We began with a nanobody set against IscA, an iron-binding protein from Gammaproteobacteria. Every structure was generated by a model, and every binding effect was predicted from those structures, not measured.

The target sequence: MAITLTDTAAQRIRDFLDKRGKGIGLRLGVKPSGCSGMAYVMEFADELQDEDQVFEDKGVKLIIDPKSLLYLDGTELDYAKEGLNEGFKFNNPNEKDRCGCGESFTV

The starting design: QVQLVETGGGLVQPGGSLRLSCTASGFTFEDYAMNWVRQAPGKGLEWLSSIAGYDFGILYADSVKGRFTISRDNAKNTLYLQMNSLQPDDTAVYFCAKGPSFLYGGEYDYWGQGTQVTVSS

Predicted structure:
Amino acid sequence: MAITLTDTAAQRIRDFLDKRGKGIGLRLGVKPSGCSGMAYVMEFADELQDEDQVFEDKGVKLIIDPKSLLYLDGTELDYAKEGLNEGFKFNNPNEKDRCGCGESFTV
Amino acid sequence: QVQLVETGGGLVQPGGSLRLSCTASGFTFEDYAMNWVRQAPGKGLEWLSSIAGYDFGILYADSVKGRFTISRDNAKNTLYLQMNSLQPDDTAVYFCAKGPSFLYGGEYDYWGQGTQVTVSS
């Protein structure tokens, strides 16, 4: 199972990359976190590395290293505004809990 | 060398306002999420607000939503926290912290030394 984007998330990413005028896609990953075990990491990629796995959804390339894919497989990335809060949201079926800041999880 | 320096703390009466600043150096400011965290006397760290890199959104803790406003000026490498309607239980040391990516959350790479905010009659 790959990683997918909602229409809203994809449009935000495409608009940014178009304005930026460079970048091949969005790099997604996880890194260890002492609070809840794992934290999500996002960055825009200008080039691929040899080990990268590339997925495409809704016109956006998603670039993920194999170790991170173990934790991210099946995740839907959304972009949402809920009152004063706005940003990317990971809907990850592998999560058990999130840390108080909302961007860390356990598996 | 990454450095974060908070300023703008001080003594204010209940109901008052303060604007905190955090000046950053040693990294490409726009690329990273920035965060405000506070520590009240004798308490643990409390996350308050985060602002993503690349204008990708803002989060607030429920305790400050509507009273505090986070913003950033990427041209000046500066993070701000506008604090309104301050009450005595907002008394704390306020820290800015750099995230490891443009997304907010995770463990913060670098912290400032903090600025004291005291709300008292």
């Amino acid at each position: 199972m790959a990683i997918t984007l909602t229409d809203t998330a994809a449009q935000r990413i495409r608009d940014f990359l178009d304005k930026r005028g460079k970048g091949i896609g969005l790099r997604l990953g996880v890194k260890p976190s002492g609070c809840s075990g794992m934290a999500y990491v996002m960055e825009f990629a200008d080039e691929l590395q040899d080990e990268d796995q590339v997925f495409e959804d809704k016109g956006v390339k998603l670039i993920i290293d194999p170790k991170s894919l173990l934790y991210l497989d099946g995740t839907e990335l959304d972009y949402a505004k809920e009152g004063l809060n706005e940003g990317f949201k990971f809907n990850n079926p592998n999560e058990k809990d999130r840390c108080g800041c909302g961007e860390s999880f356990t598996v | 060398q990454v450095q974060l320096v908070e300023t703008g703390g001080g003594l204010v009466q209940p109901g008052g306002s303060l604007r905190l600043s955090c000046t950053a150096s040693g990294f490409t400011f726009e690329d990273y999420a920035m965060n405000w965290v506070r520590q009240a006397p004798g308490k643990g760290l409390e996350w308050l607000s985060s602002i993503a890199g690349y204008d990708f959104g803002i989060l607030y803790a429920d305790s400050v939503k509507g009273r505090f406003t986070i913003s950033r000026d990427n041209a000046k490498n500066t993070l701000y926290l506008q604090m309104n309607s301050l009450q005595p239980d907002d008394t704390a040391v306020y820290f800015c912290a750099k995230g490891p990516s443009f997304l907010y959350g995770g463990e913060y790479d670098y912290w400032g030394q903090g600025t004291q905010v005291t709300v008292s009659s």

Residues were numbered sequentially along each chain, not by an antibody scheme. In the binder's CDR2, Y54 and F56 lay against the target's helical F16 and strand residue F44, while I58 paired its backbone with that of target E86. In CDR3, F102 nestled among target L26, M42, E43, F44 and F88, and L103 rested on target Y40, M42 and F90. The binder's framework residues Y60 and K65 leaned on target L84. This design was the first parent sequence, meaning the best so far, on which each trial was built.

## Trial 1: P100->S and L103->R

With P100->S and L103->R in CDR3, the binder was predicted to bind about as well as before. R103 kept target M42 and F90, gave up Y40 and formed a salt bridge with the target's own E103, while S100 lost the proline's contact with target K31. Gains and losses may have cancelled, and the parent sequence stayed.

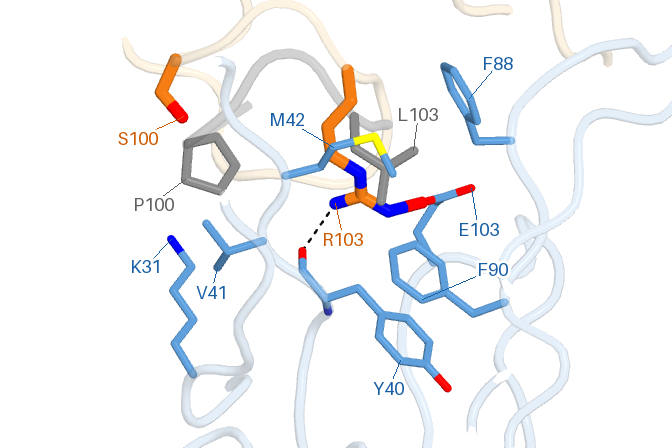
L103->R and P100->S, with old side chains gray, new ones orange, and target residues including K31, M42, F90 and E103 blue. Here and below, any dashes link polar atoms that lie close in one sampled model; the text follows the consensus of the predictions, so the two can differ.

## Trial 2: I58->Q and L103->R

I58->Q and L103->R made a tighter predicted binder than the parent sequence. Q58 kept the backbone pairing with target E86 and added a hydrogen bond to the backbone of target L84, which isoleucine's side chain could not offer. R103 lay along target M42 and F90 and hydrogen-bonded to the backbone of F88. The contrast with the first trial pointed toward the glutamine without isolating it. Both replacements were carried forward.

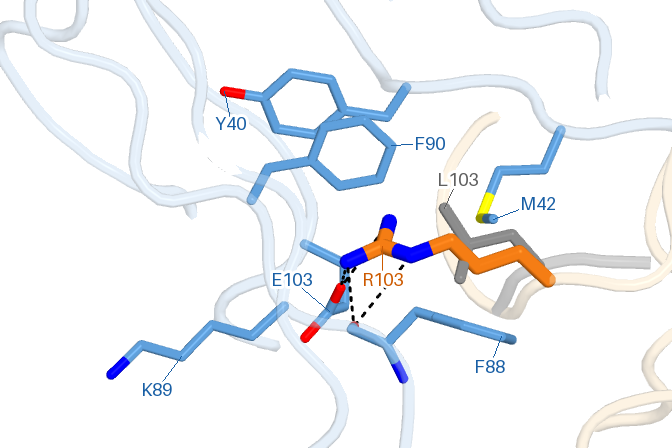
L103->R beside target Y40, M42, F88, F90 and E103.

## Trial 3: D55->Y, Q58->R and R103->M

D55->Y, Q58->R and R103->M, when placed in the parent sequence, shifted predicted binding unfavorably. Each position surrendered a hydrogen bond, to target R12, L84 and F88 respectively. Methionine still packed on target M42 and F88, but that apparently could not make up for the lost polar contacts. None was kept.

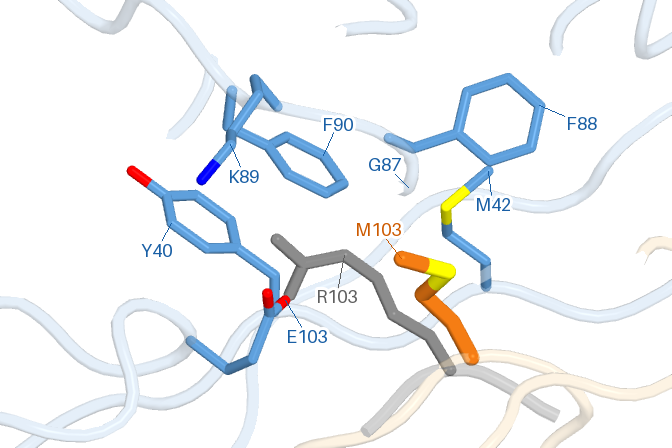
R103->M beside target M42, F88, F90 and E103.

## Trial 4: F56->Y

The predicted effect of F56->Y on binding, judged against the parent sequence, was a reduction. The ring kept its aromatic neighbors, target F16, F44, Y79 and F88, and the tyrosine hydrogen-bonded to the backbone of target R12. However, binder D55 lost its own bond to R12, and a hydroxyl may have been costly to bury in such oily surroundings. Phenylalanine stayed.

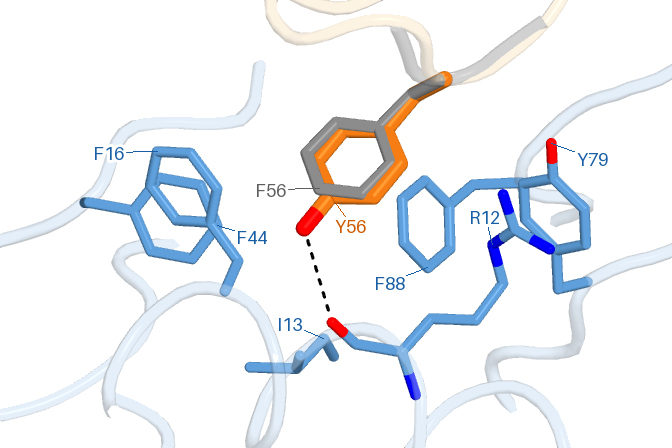
F56->Y among target R12, F16, F44, Y79 and F88.

## Trial 5: Y54->R and S101->L

As for Y54->R and S101->L, the binder ended up with far worse predicted binding. R54 lost target F44 and brought its positive charge close to target R20, a likely repulsion. L101 pressed on target M42 and E43, where serine had only grazed the strand. Either could have contributed, and both were dropped.

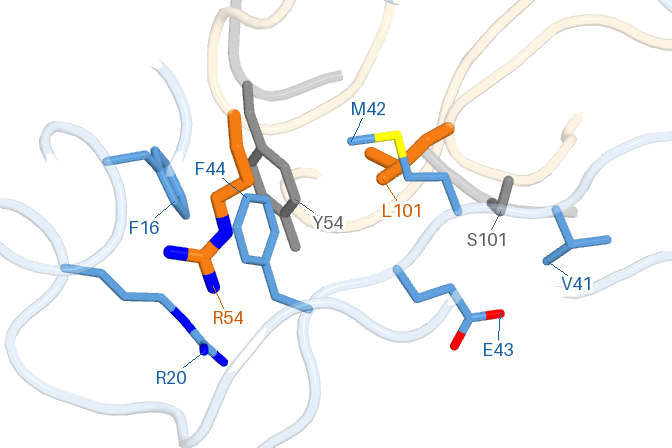
Y54->R and S101->L beside target F16, R20, M42, E43 and F44.

## Trial 6: Y54->A

Y54->A gave what was expected to be a looser binder than the parent sequence. Alanine still touched target F16 but no longer reached F44. Contacts shifted elsewhere, including a new salt bridge from binder D31 to target R20, yet these seemingly did not replace the ring's broad packing surface. Tyrosine was retained.

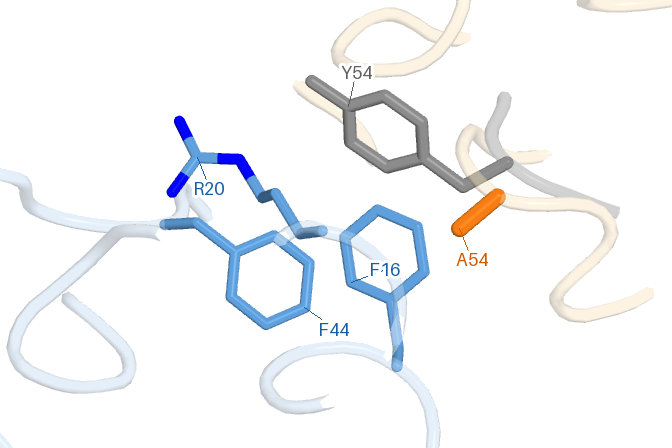
Y54->A beside target F16, R20 and F44.

## Trial 7: Q58->I and F102->L

Introducing Q58->I and F102->L moved computed binding in an unfavorable direction. I58 lost the hydrogen bond to target L84. L102 gained a backbone bond with target M42 but let go of L26, F44 and F88, suggesting that leucine underfilled that hydrophobic pocket. The two costs could not be separated, and neither replacement was kept.

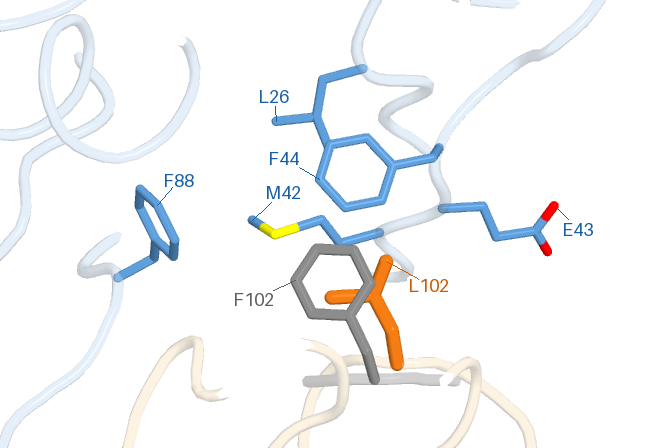
F102->L among target L26, M42, E43, F44 and F88.

## Trial 8: S101->G

The effect of S101->G on modelled binding was about neutral. Serine had only brushed target V41 and M42, so there was probably little to lose by removing its side chain. Binder E107 also lost a hydrogen bond to target G34, without evident cost. The parent sequence was unchanged.

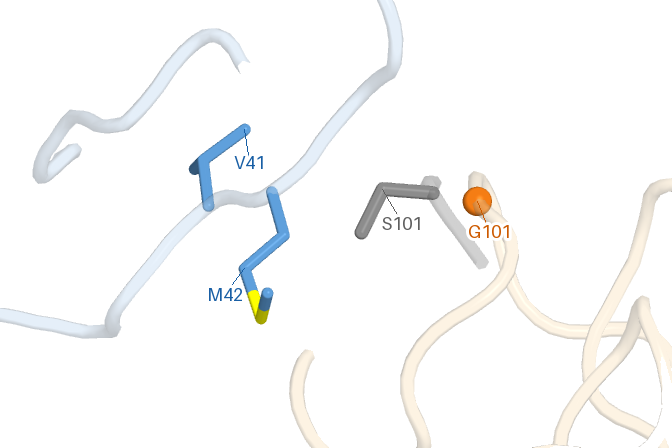
S101->G beside target V41 and M42.

## Trial 9: P100->S, S101->G and G105->S

With P100->S, S101->G and G105->S together, the binder was predicted to bind better. The direct contacts hardly explained it: S100 skimmed target K31, S105 skimmed target A39, Y40 and E103, and G101 held no lasting contact. Elsewhere, binder E107 gained a salt bridge with target K31 while some other contacts disappeared. Perhaps changing where proline and glycine sat let CDR3 settle differently. All three were carried forward.

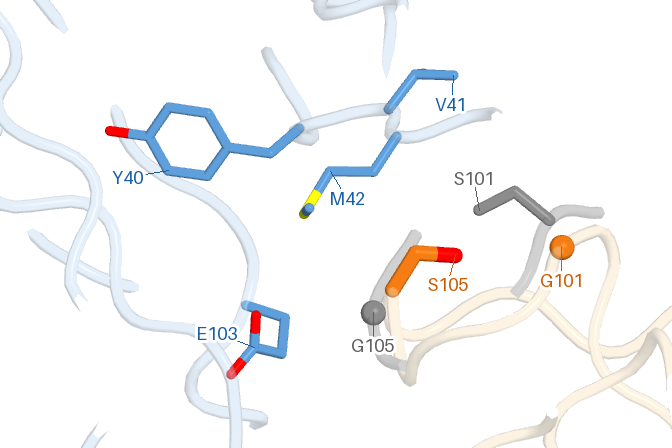
G105->S and S101->G beside target Y40, V41, M42 and E103.

## Trial 10: F56->I, Q58->Y and R103->K

F56->I, Q58->Y and R103->K made the nanobody a far looser binder in the prediction. It could not be placed reliably, so there were no new contacts to interpret. In the parent sequence, F56 had filled an aromatic cluster, Q58 had bonded to target L84, and R103 had engaged both target F88 and E103. Disturbing any of these might have mattered, and the set was discarded.

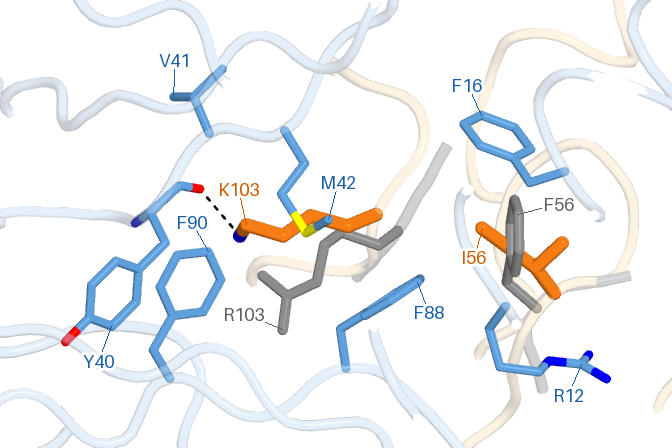
F56->I and R103->K with target R12, F16, M42, F88 and F90.

## Trial 11: Y104->G

Y104->G, when placed in the parent sequence, shifted predicted binding favorably. This CDR3 tyrosine had rested on target E103, which glycine scarcely reached. Meanwhile binder W47 met target C101, binder F102 regained target L26, and binder S100 hydrogen-bonded to target K31 as the salt bridge from binder E107 lapsed. Removing the bulky ring may have let its neighbors seat better. The replacement was kept.

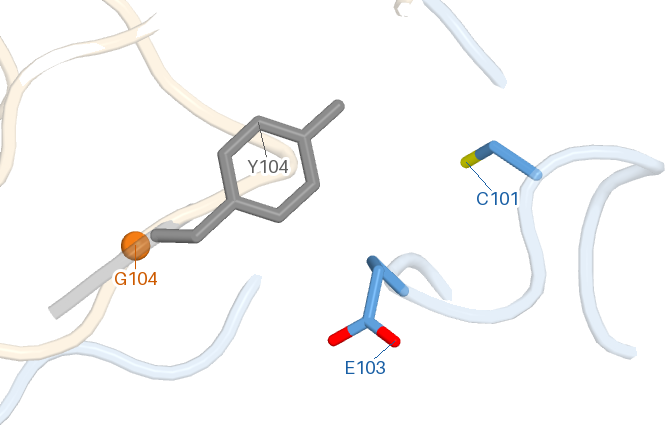
Y104->G beside target C101 and E103.

## Trial 12: G57->V

The computed effect of G57->V on binding was a large reduction. Glycine had sat lightly against target Y79 and E86, and the variant gave no trustworthy placement. A branched side chain may have lacked room there, or resisted a CDR2 backbone shape that glycine allowed. Glycine stayed.

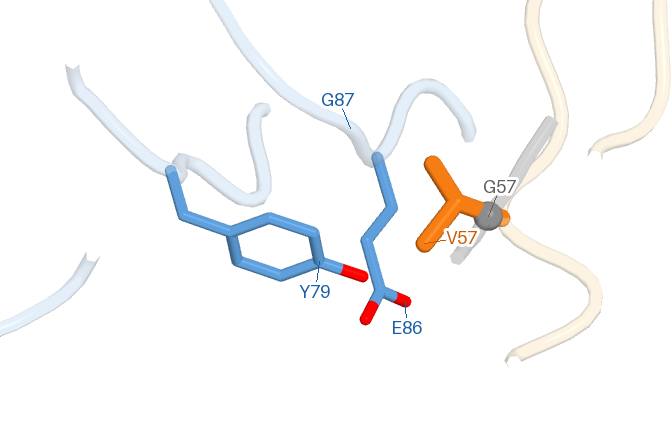
G57->V, laid onto the parent sequence's pose, beside target Y79, E86 and G87.

## Trial 13: Q58->Y, S100->R and F102->Q

As for Q58->Y, S100->R and F102->Q, predicted binding ended up far worse. With no dependable arrangement of the complex, only the old contacts offered clues. Arginine replaced a serine bonded to the positive target K31, glutamine replaced a ring in a hydrophobic pocket, and tyrosine displaced the amide bonded to target L84. Each was a plausible liability, and none was kept.

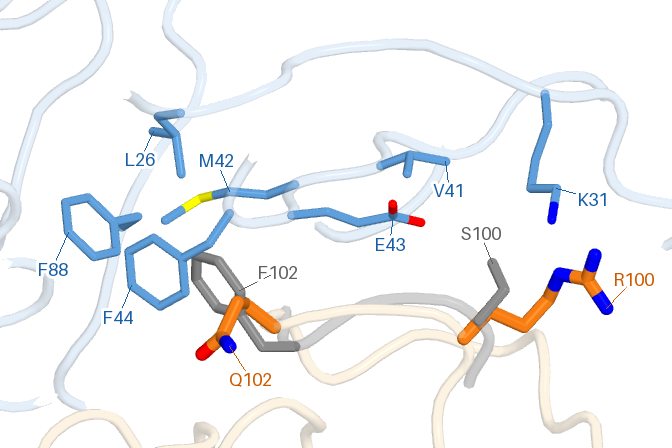
F102->Q and S100->R with target L26, K31, M42, F44 and F88.

## Trial 14: F102->I

F102->I was predicted to make a much looser binder than the parent sequence. Isoleucine preserved the backbone bond with target M42 and the packing along M42, E43 and F44, but missed target L26 and F88. Binder F56 also lost target Y79. Hydrophobicity alone seemed insufficient without the reach of the flat ring, so phenylalanine remained.

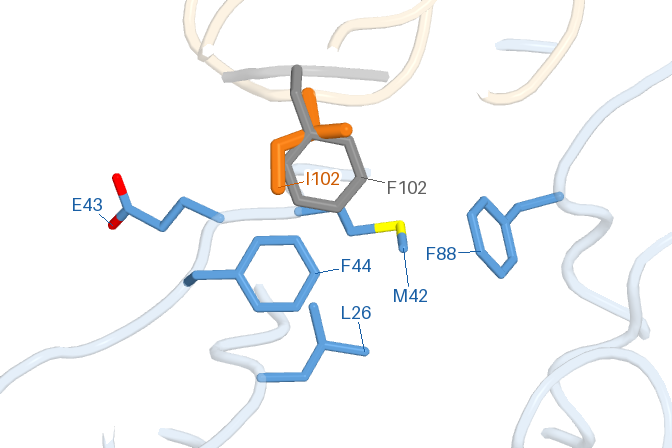
F102->I among target L26, M42, E43, F44 and F88.

## Trial 15: G101->L

Placed in the parent sequence, G101->L shifted modelled binding sharply for the worse. Where glycine had made only glancing contact, leucine packed against target F16, M42 and E43 and paired its backbone with M42. But the whole binder moved: its F56 lost target F44 and Y79, and its S100 lost the bond to target K31. The added bulk probably pushed better contacts apart, and it was not kept.

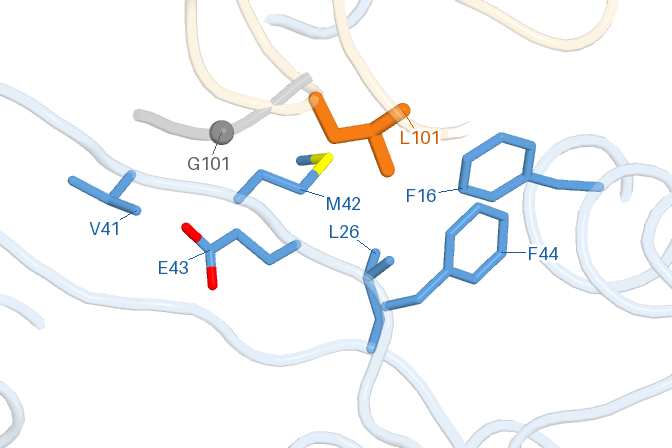
G101->L beside target F16, V41, M42, E43 and F44.

## Trial 16: Y54->F, G57->E and R103->M

The joint effect of Y54->F, G57->E and R103->M was a large reduction in predicted binding. The binder shifted again. F54 left target F16 for K19 and R20, E57 lay against the similarly negative target E86, and M103 kept only packing on target F88, without arginine's hydrogen bond or salt bridge. Binder F56 also slipped off target F44 and Y79. No single replacement could be blamed, and all were dropped.

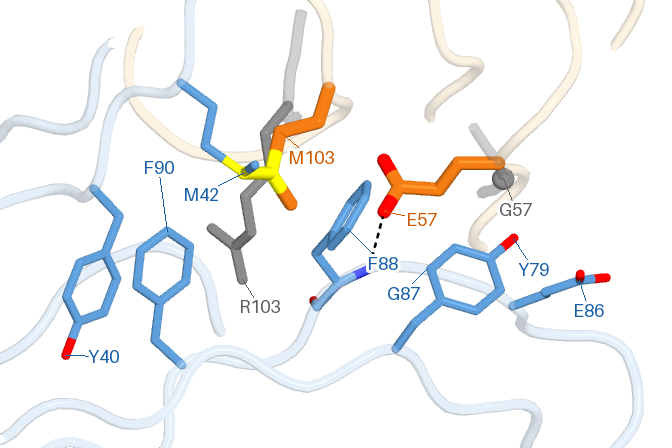
R103->M and G57->E beside target M42, Y79, E86, F88 and F90.

## The final design and what IscA favored

The best design was the one from trial 11, predicted to bind far better than the start and with a confidently modelled interface. It carried I58->Q, P100->S, S101->G, L103->R, Y104->G and G105->S.

Its sequence: QVQLVETGGGLVQPGGSLRLSCTASGFTFEDYAMNWVRQAPGKGLEWLSSIAGYDFGQLYADSVKGRFTISRDNAKNTLYLQMNSLQPDDTAVYFCAKGSGFRGSGEYDYWGQGTQVTVSS

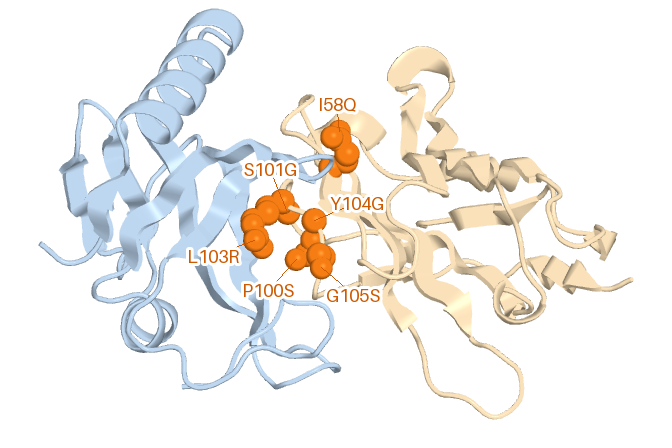
The whole final complex, with the target pale blue, the binder pale orange, and side chains that differ from the start as orange spheres.

So what did this target want? Above all, the predictions favored aromatic rings on its hydrophobic face: binder Y54 against target F16 and F44, binder F56 among those residues plus Y79 and F88, and binder F102 reaching target L26 and F88. Shrinking the first to alanine, adding a hydroxyl to the second or making the third isoleucine each lowered predicted binding.

Around that core, they favored polar side chains with partners in reach: binder Q58 for the backbone of target L84, binder S100 for target K31, and binder R103, which combined packing on target M42 and F90 with bonds to F88 and E103. These arrived in combinations, so their individual worth remained less certain.

Finally, they favored leaving room, with glycine at binder positions 57 and 104 and a small residue at 101. The things to avoid were bulk at those positions, even when it added contacts, and probably like charges beside target R20, K31 or E86.